Substitutions in a nanobody designed against a hemerythrin-like protein

The target is a eukaryotic hemerythrin-like domain-containing protein, possibly a single domain of it: MSTSPDTATTATTTSAPPCPEQEKSKTTPTSDDDKSGEDKAASLPPLSAAEFRQYNAMADHMDMFHNHFRSTWNLLWSACESGKRPAGMSLRAFINQGLQFVHHLEMHHGIEEAHIFPVLARRMPEFKAGKGNGAAELLRQHRQIHKGMDGLEEYLKDVQAGREEFNLARLRERMESWSDVLWTHLDQEVKTLGAENMRKYWTLEEMKRMPM

The starting binder is a nanobody (VHH) of 125 residues: QVQLQESGGGLVQAGGSLRLSCAASGRIDENYIMGWYRQAPGKEREFVATIISEEFTYYADSVKGRFTISRDNAKNTVYLQMNSLKPEDTAVYYCAADKISWSLMDPRTGDFEYWGQGTQVTVSS

Co-folded model of the target and the binder:
């Protein structure tokens, strides 16, 4: 006799906070319900599998790098939660992992802002530069992440040089302050580059010419 | 293919300044990241500075505030302005270039495709 128990196990998502939905940044309360914006994807013909892959190429590429950042963040964060570095990892190696994370993320954002986002900004408001409230949300998130990276890097370098004691509570403090914006950004940027959004602005031929 | 040639090295007193130039004999445009590295005798080559664009530059801690990297794409040239020089800055300085990609590149490791021949900088005390 066999009874398959329904597995009611709650799946714990490992992702950071969900992407903000159409949470307004309340632009103007001109009660304009832009229904056409909500229905645009529903009214467009479906992409073929080949067309989807081509339109989704930047999102797929970006997500590969973002998964790498998530993995390294989680390595550092799990040590903060457990109170112990990973088994078999020296303090020197652990600090180097954190420094490498910061340096790679800094270069990743630098390439995006110098080389990739200016191309996209020609048509996509999601990538327009500005100051304060005029900057696109993704660029404001980069600024906040940069501040967090600087703080984390400063601490790790001070420990490496012997100017400060290593302490997981202090590491946690230097990570926690920007965890939410980082995780939101890693998801939101990929979603913004998704095929259904990119098709609104670019042809397939133009997608072939995108900086990758 | 890109060929790089450094110039501007020489002998200078501590506290002095030098400006290095690196001329490229191939097309170098906004799709290339450029850098400077140095190697003192008996030591490993080390990162000095990297430039993606005028807004995105990166420096080794030992030179930050003293050295400035810049580029002029119209002249196919990258520069390193070195101020407040110290004897510890004595080295052969190399220019480097690579095509920009979405790699997990760390500018501090210097894994570039194209390298110049180097120019000697000697800082006397």

The site is mostly helical and centers on target residues His103 to Ile116. The nanobody's CDR2 lies along the stretch from Glu106 to Ala114, while CDR3 covers His103, His104, Met107, Ile111 and His115 and reaches a largely nonpolar patch around Met62, Phe65, Ile116 and Met212. Framework residue Asp61 forms a salt bridge with target Lys157. Numbering is sequential along each chain and follows no antibody scheme. All structures and binding outcomes here are computer predictions, not measurements.

Tyr58His, in CDR2, gives a poorer predicted binder than the starting design, which remains the current lead. Tyr58 rests against target Glu106 and Met107. Histidine keeps the Met107 contact and hydrogen-bonds to Glu106, but binder Ile33 and Ile52 lose their hold on Met107. Although other contacts form, the larger ring may better support the packing around this methionine.

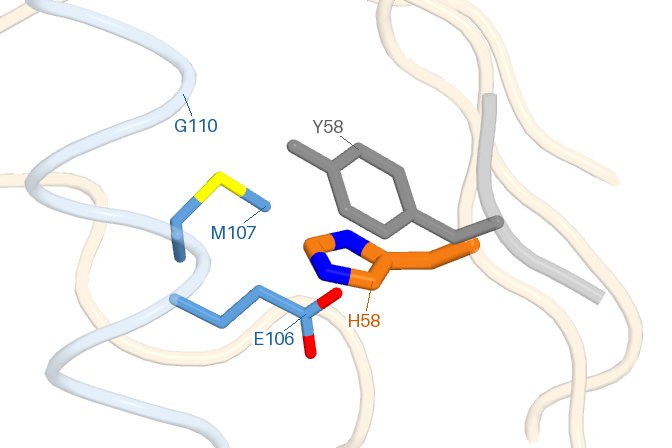
Tyr58His beside target Glu106, Met107 and Gly110, with the old side chain in gray, the new one in orange and target residues in blue. The close-ups each come from a single predicted structure, whose polar contacts are dashed; the text follows the consensus of the predictions, so the two can differ.

Ser101Asp and Arg108Asn, made together in CDR3, are computed to be strongly unfavorable. In the current lead, Ser101 only grazes target Ile111, and Arg108 lies against target His103, near the like charge of Lys157. The mutant cannot be placed reliably on the target. A carboxylate beside a nonpolar residue or the loss of arginine's reach could be responsible.

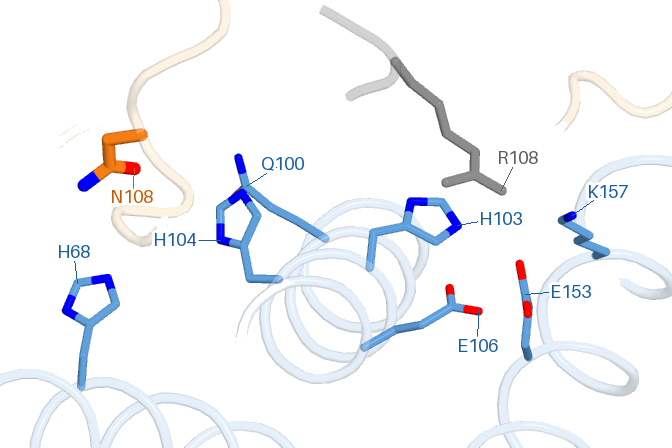
Arg108Asn near target His103, Glu106 and Lys157, with the mutant laid onto the earlier design's pose.

Combining Phe56Trp in CDR2 with Ile100Met in CDR3 yields a much poorer predicted binder. Phe56 covers target Gly110, Glu113 and Ala114, whereas the bulkier tryptophan trades Ala114 for His109. Ile100 touches target Ile111 and His115, and methionine keeps only His115. Each substitution gives up a nonpolar contact, so either could contribute.

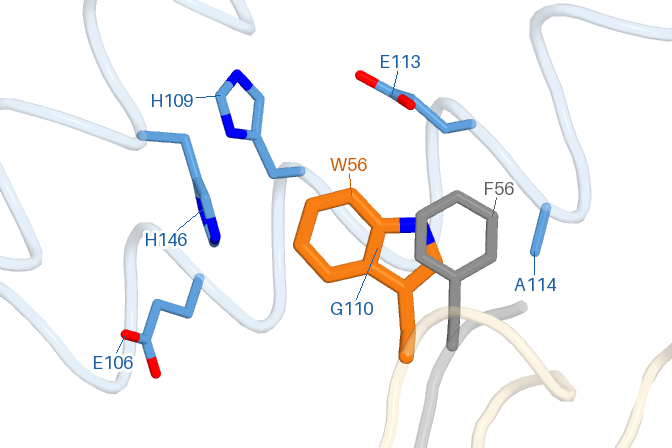
Phe56Trp with target His109, Gly110, Glu113 and Ala114.

Met105Ile, in CDR3, is computed to be roughly neutral and is not retained. Methionine brushes target His104 and Met107, and isoleucine brushes only Met107, so little packing seems to be at stake. Hydrogen bonds appear from binder Asn31 to target His115 and from binder Asp106 to target His104, with no net benefit.

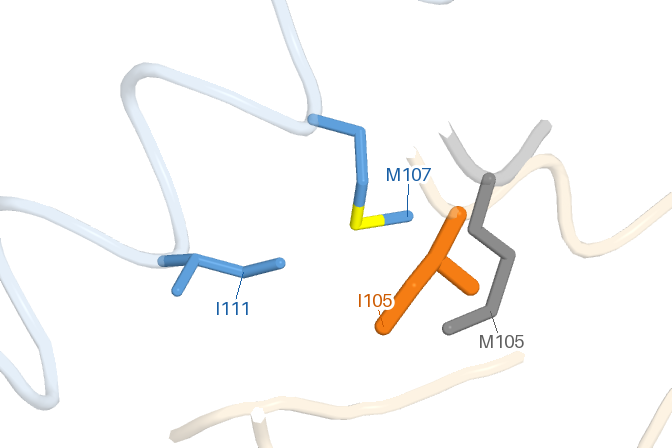
Met105Ile near target Met107 and Ile111.

Phe112Leu, near the end of CDR3, gives a better predicted binder, which becomes the current lead. Neither side chain makes a lasting contact with the target, although binder Met105 now meets target Ile111. An indirect effect on the loop is possible, but the contacts do not establish a cause.

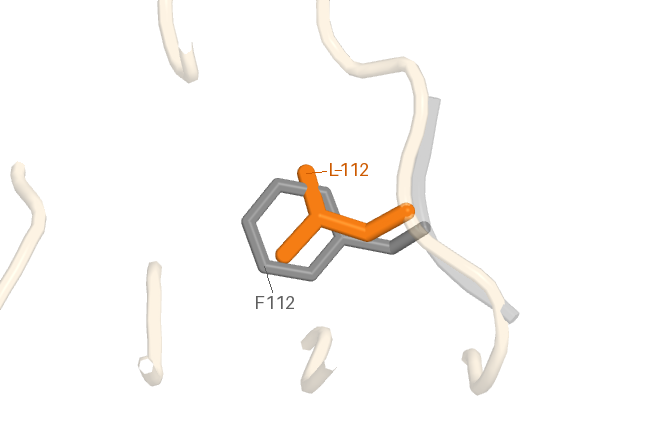
Phe112Leu, with no target residue close enough to be drawn.

Asp106Glu, in CDR3, is computed to be highly unfavorable. Asp106 sits against target His104, and with glutamate no dependable binding arrangement emerges. Since the charge is unchanged, the likely difficulty is the extra methylene, which moves the carboxylate farther from the backbone.

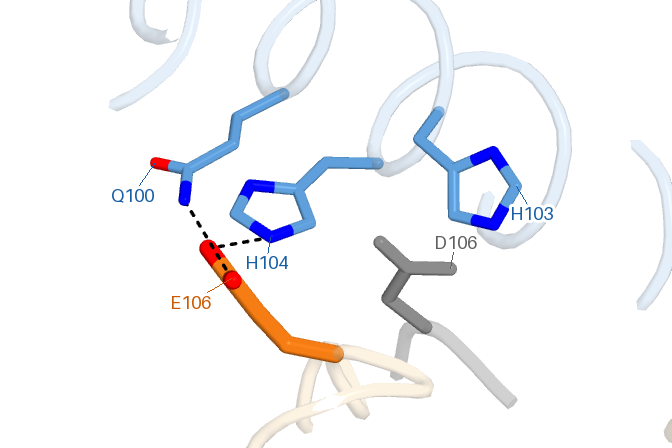
Asp106Glu beside target Gln100, His103 and His104.

The CDR3 double mutant Ile100Tyr and Arg108His is a far poorer predicted binder. In the current lead, Ile100 contacts target Ile111 and His115, while Arg108 contacts His103 and forms a salt bridge with Glu106. The mutant's position on the target is uncertain. Tyrosine may be too bulky, or the shorter, mostly neutral histidine may be unable to stand in for arginine.

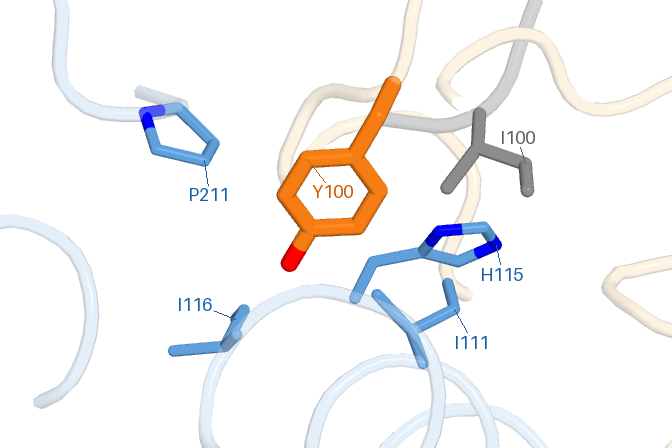
Ile100Tyr among target Ile111, His115, Ile116 and Pro211.

Trp102Leu, in CDR3, is computed to be favorable and joins Phe112Leu in the current lead. Tryptophan spreads across target Met58, His61, Met62, Phe65, Ile116 and Met212. Leucine gives up Met58, His61 and a backbone hydrogen bond to Met212, but adds His108 and Ile111, suggesting that a compact, branched side chain fits this nonpolar patch more closely. Nearby, binder Leu104 leaves target Phe65, His68 and Phe69 for Ile111, and binder Asp106 gains a hydrogen bond to target His103.

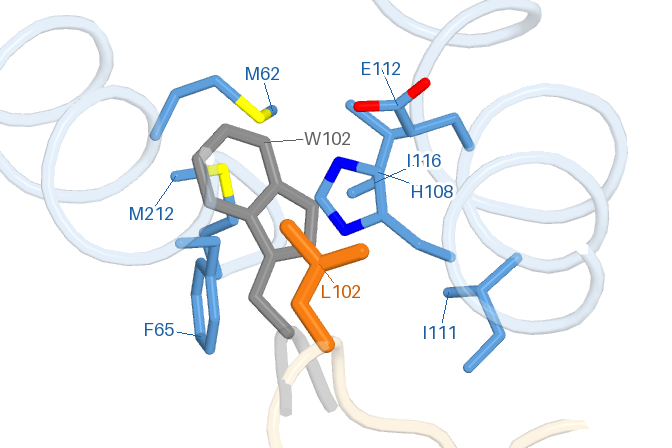
Trp102Leu among target Met62, Phe65, His108, Ile111, Ile116 and Met212.

With Arg108Gln, the nanobody is a much poorer predicted binder. Arginine lies along target His103 and pairs with Glu106, whereas the glutamine mutant has no reliable placement. This single substitution shows that position 108 is sensitive in its own right, perhaps because the site favors arginine's long side chain and flat, charged tip.

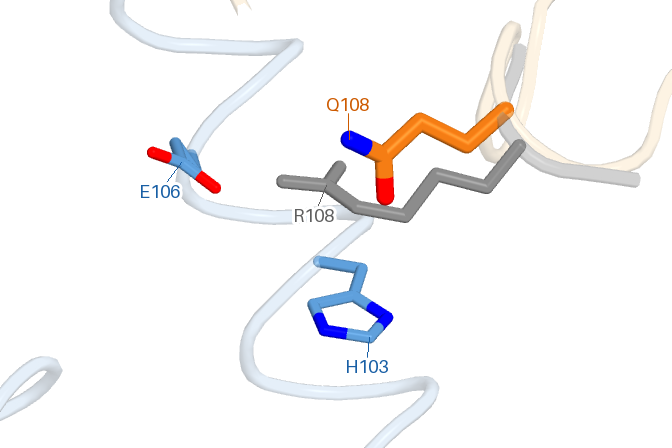
Arg108Gln near target His103 and Glu106, with the mutant laid onto the earlier design's pose.

Ile33Trp in CDR1, together with Met105Thr in CDR3, is computed to be strongly unfavorable. Ile33 touches target Met107, but tryptophan finds no stable partner, while threonine preserves the contact of Met105 with target His104. The nanobody shifts, taking its Ile52 off target Ile111 and its Phe56 off Glu113 and Ala114, and new contacts elsewhere do not compensate. Tryptophan's bulk could drive this movement, though threonine cannot be excluded.

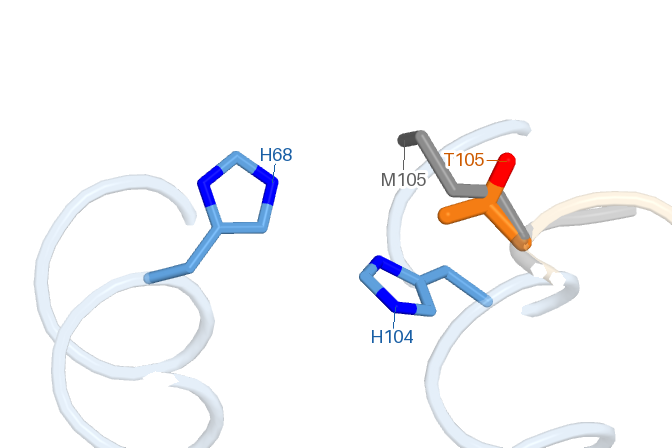
Met105Thr near target His68 and His104.

Leu104Gln, in CDR3, leaves predicted binding essentially unchanged, and the current lead keeps leucine. Both side chains lean on target Ile111. Binder Asp106 loses its interaction with target His103, while binder Met105 gains one with Phe65. Position 104 appears to tolerate a polar residue of similar size.

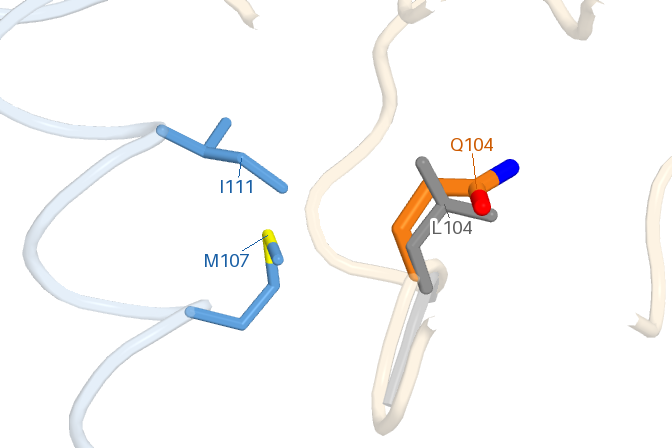
Leu104Gln beside target Met107 and Ile111.

Asn31Phe, in CDR1, makes a far poorer predicted binder. Asn31 only skims target His115, yet the mutant cannot be positioned with confidence. There may be no room for a large nonpolar ring at this edge, but so slight a contact does not explain the size of the effect.

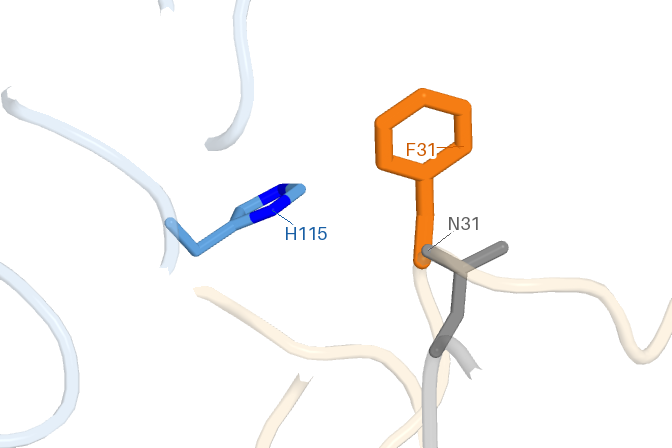
Asn31Phe near target His115.

Leu104Trp is computed to be unfavorable. Leucine contacts target Ile111, whereas tryptophan reaches His68, Phe69 and His104 and hydrogen-bonds to His104. Binder Asp106 also moves from target His103 to His104. The broader contact brings no advantage, possibly because accommodating the indole strains the loop.

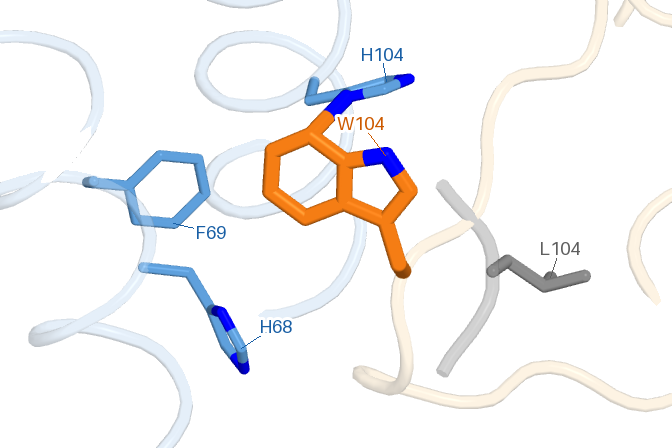
Leu104Trp with target His68, Phe69 and His104, the old binder laid onto the new pose.

Pairing Phe56Tyr in CDR2 with Met105Ile in CDR3 produces a better predicted binder, and both substitutions enter the current lead. Tyrosine keeps the ring's contacts with target Gly110, Glu113 and Ala114 and adds a hydrogen bond to Glu113, whose carboxylate is a natural partner for a hydroxyl. Ile105 touches target His104 as methionine does. The earlier neutral result for Met105Ile points toward tyrosine as the source of the gain, but CDR3 has changed since then, so the credit remains uncertain.

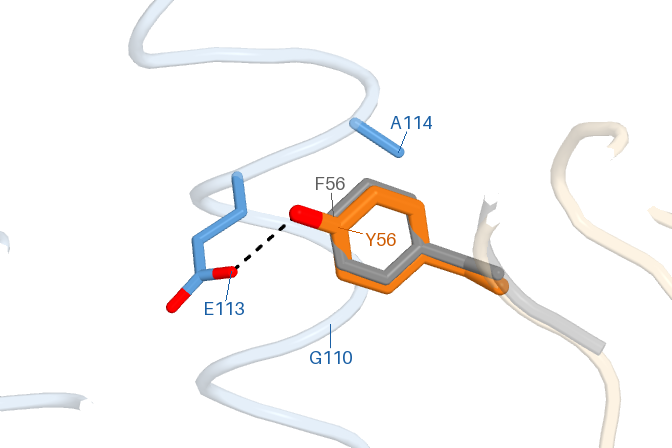
Phe56Tyr with target Gly110, Glu113 and Ala114.

The Leu104Ser mutant is a poorer predicted binder. Leu104 now makes only glancing contact with target Met107 and Ile111, and serine only with Ile111, a difference that explains little. Taken with the glutamine and tryptophan results, this suggests a preference for intermediate size, perhaps to maintain the loop's shape.

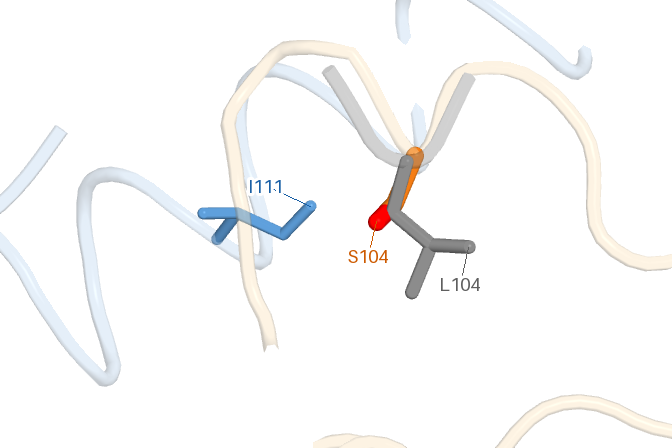
Leu104Ser near target Ile111.

Ile52Leu, in CDR2, is computed to make little difference and is not carried forward. Isoleucine meets target Gly110, Ile111 and Ala114. Leucine loses Ala114, while binder Leu104 settles back onto target Ile111. Either aliphatic shape seems adequate for this nonpolar face of the helix.

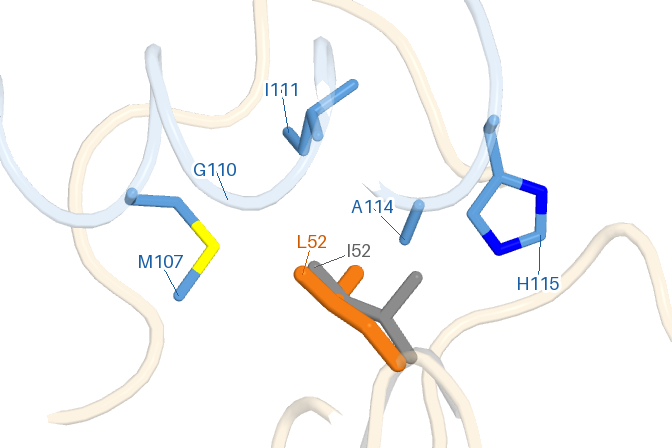
Ile52Leu beside target Gly110, Ile111 and Ala114.

Arg108Lys is computed to be strongly unfavorable. Arginine rests on target His103, and lysine keeps that contact and adds a hydrogen bond, so the contacts do not account for the loss. Positive charge alone is evidently insufficient. A need for the reach or planar shape of the guanidinium group would fit every replacement tried here.

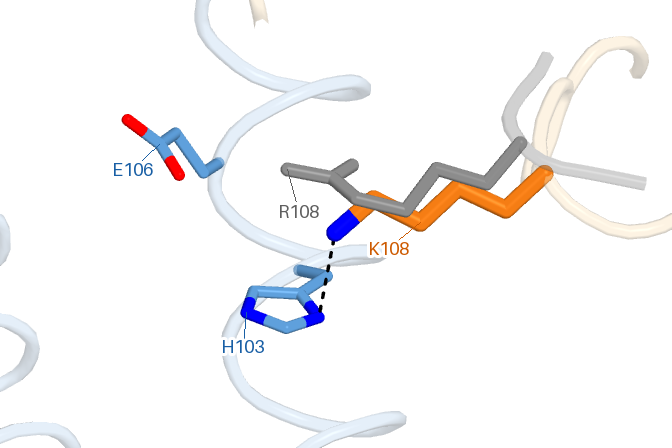
Arg108Lys near target His103 and Glu106.

The best design overall carries Phe56Tyr, Trp102Leu, Met105Ile and Phe112Leu. It is a far better predicted binder than the starting nanobody, and its interface is modelled with confidence.

Its sequence is: QVQLQESGGGLVQAGGSLRLSCAASGRIDENYIMGWYRQAPGKEREFVATIISEEYTYYADSVKGRFTISRDNAKNTVYLQMNSLKPEDTAVYYCAADKISLSLIDPRTGDLEYWGQGTQVTVSS

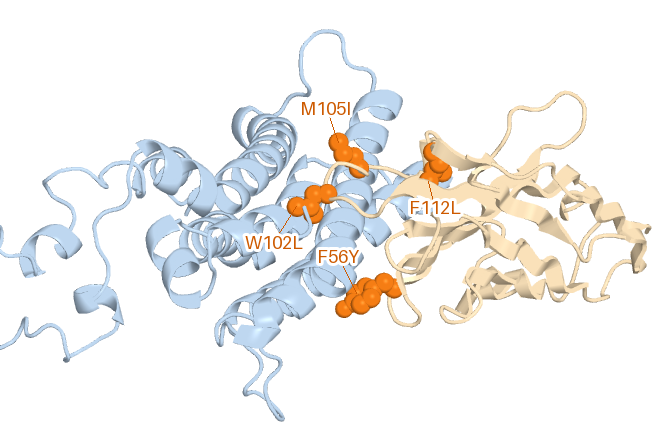
The final complex, with the target in pale blue, the binder in pale orange and the side chains that differ from the start as orange spheres.

For this target, the predictions favor close packing by moderately sized nonpolar side chains, bordered by specific polar contacts. In CDR3, leucine is preferred to tryptophan at position 102, where it meets target Met62, Phe65, His108, Ile111, Ile116 and Met212. Asp106, against target His104, and Arg108, against His103, are best preserved, since even replacements of the same charge are computed to be very costly. Binder Ile100 covers target Ile111 and His115, although its replacements are tested only in double mutants. Binder Pro107 on target Met107 and the salt bridge from binder Asp61 to Lys157 persist but are untested.

In CDR2, the predictions favor isoleucine or leucine at 52, tyrosine at 56 to cover the helix and hydrogen-bond to target Glu113, and tyrosine over histidine at 58, beside target Met107. Binder position 104 does best with a medium-sized residue, polar or not, position 105 accepts methionine or isoleucine, and leucine is preferred to phenylalanine at 112 despite lying off the interface. The predictions argue against large aromatic residues at binder positions 31 and 104 and, less certainly because other substitutions accompany them, against tryptophan at 33 or 56 and tyrosine at 100.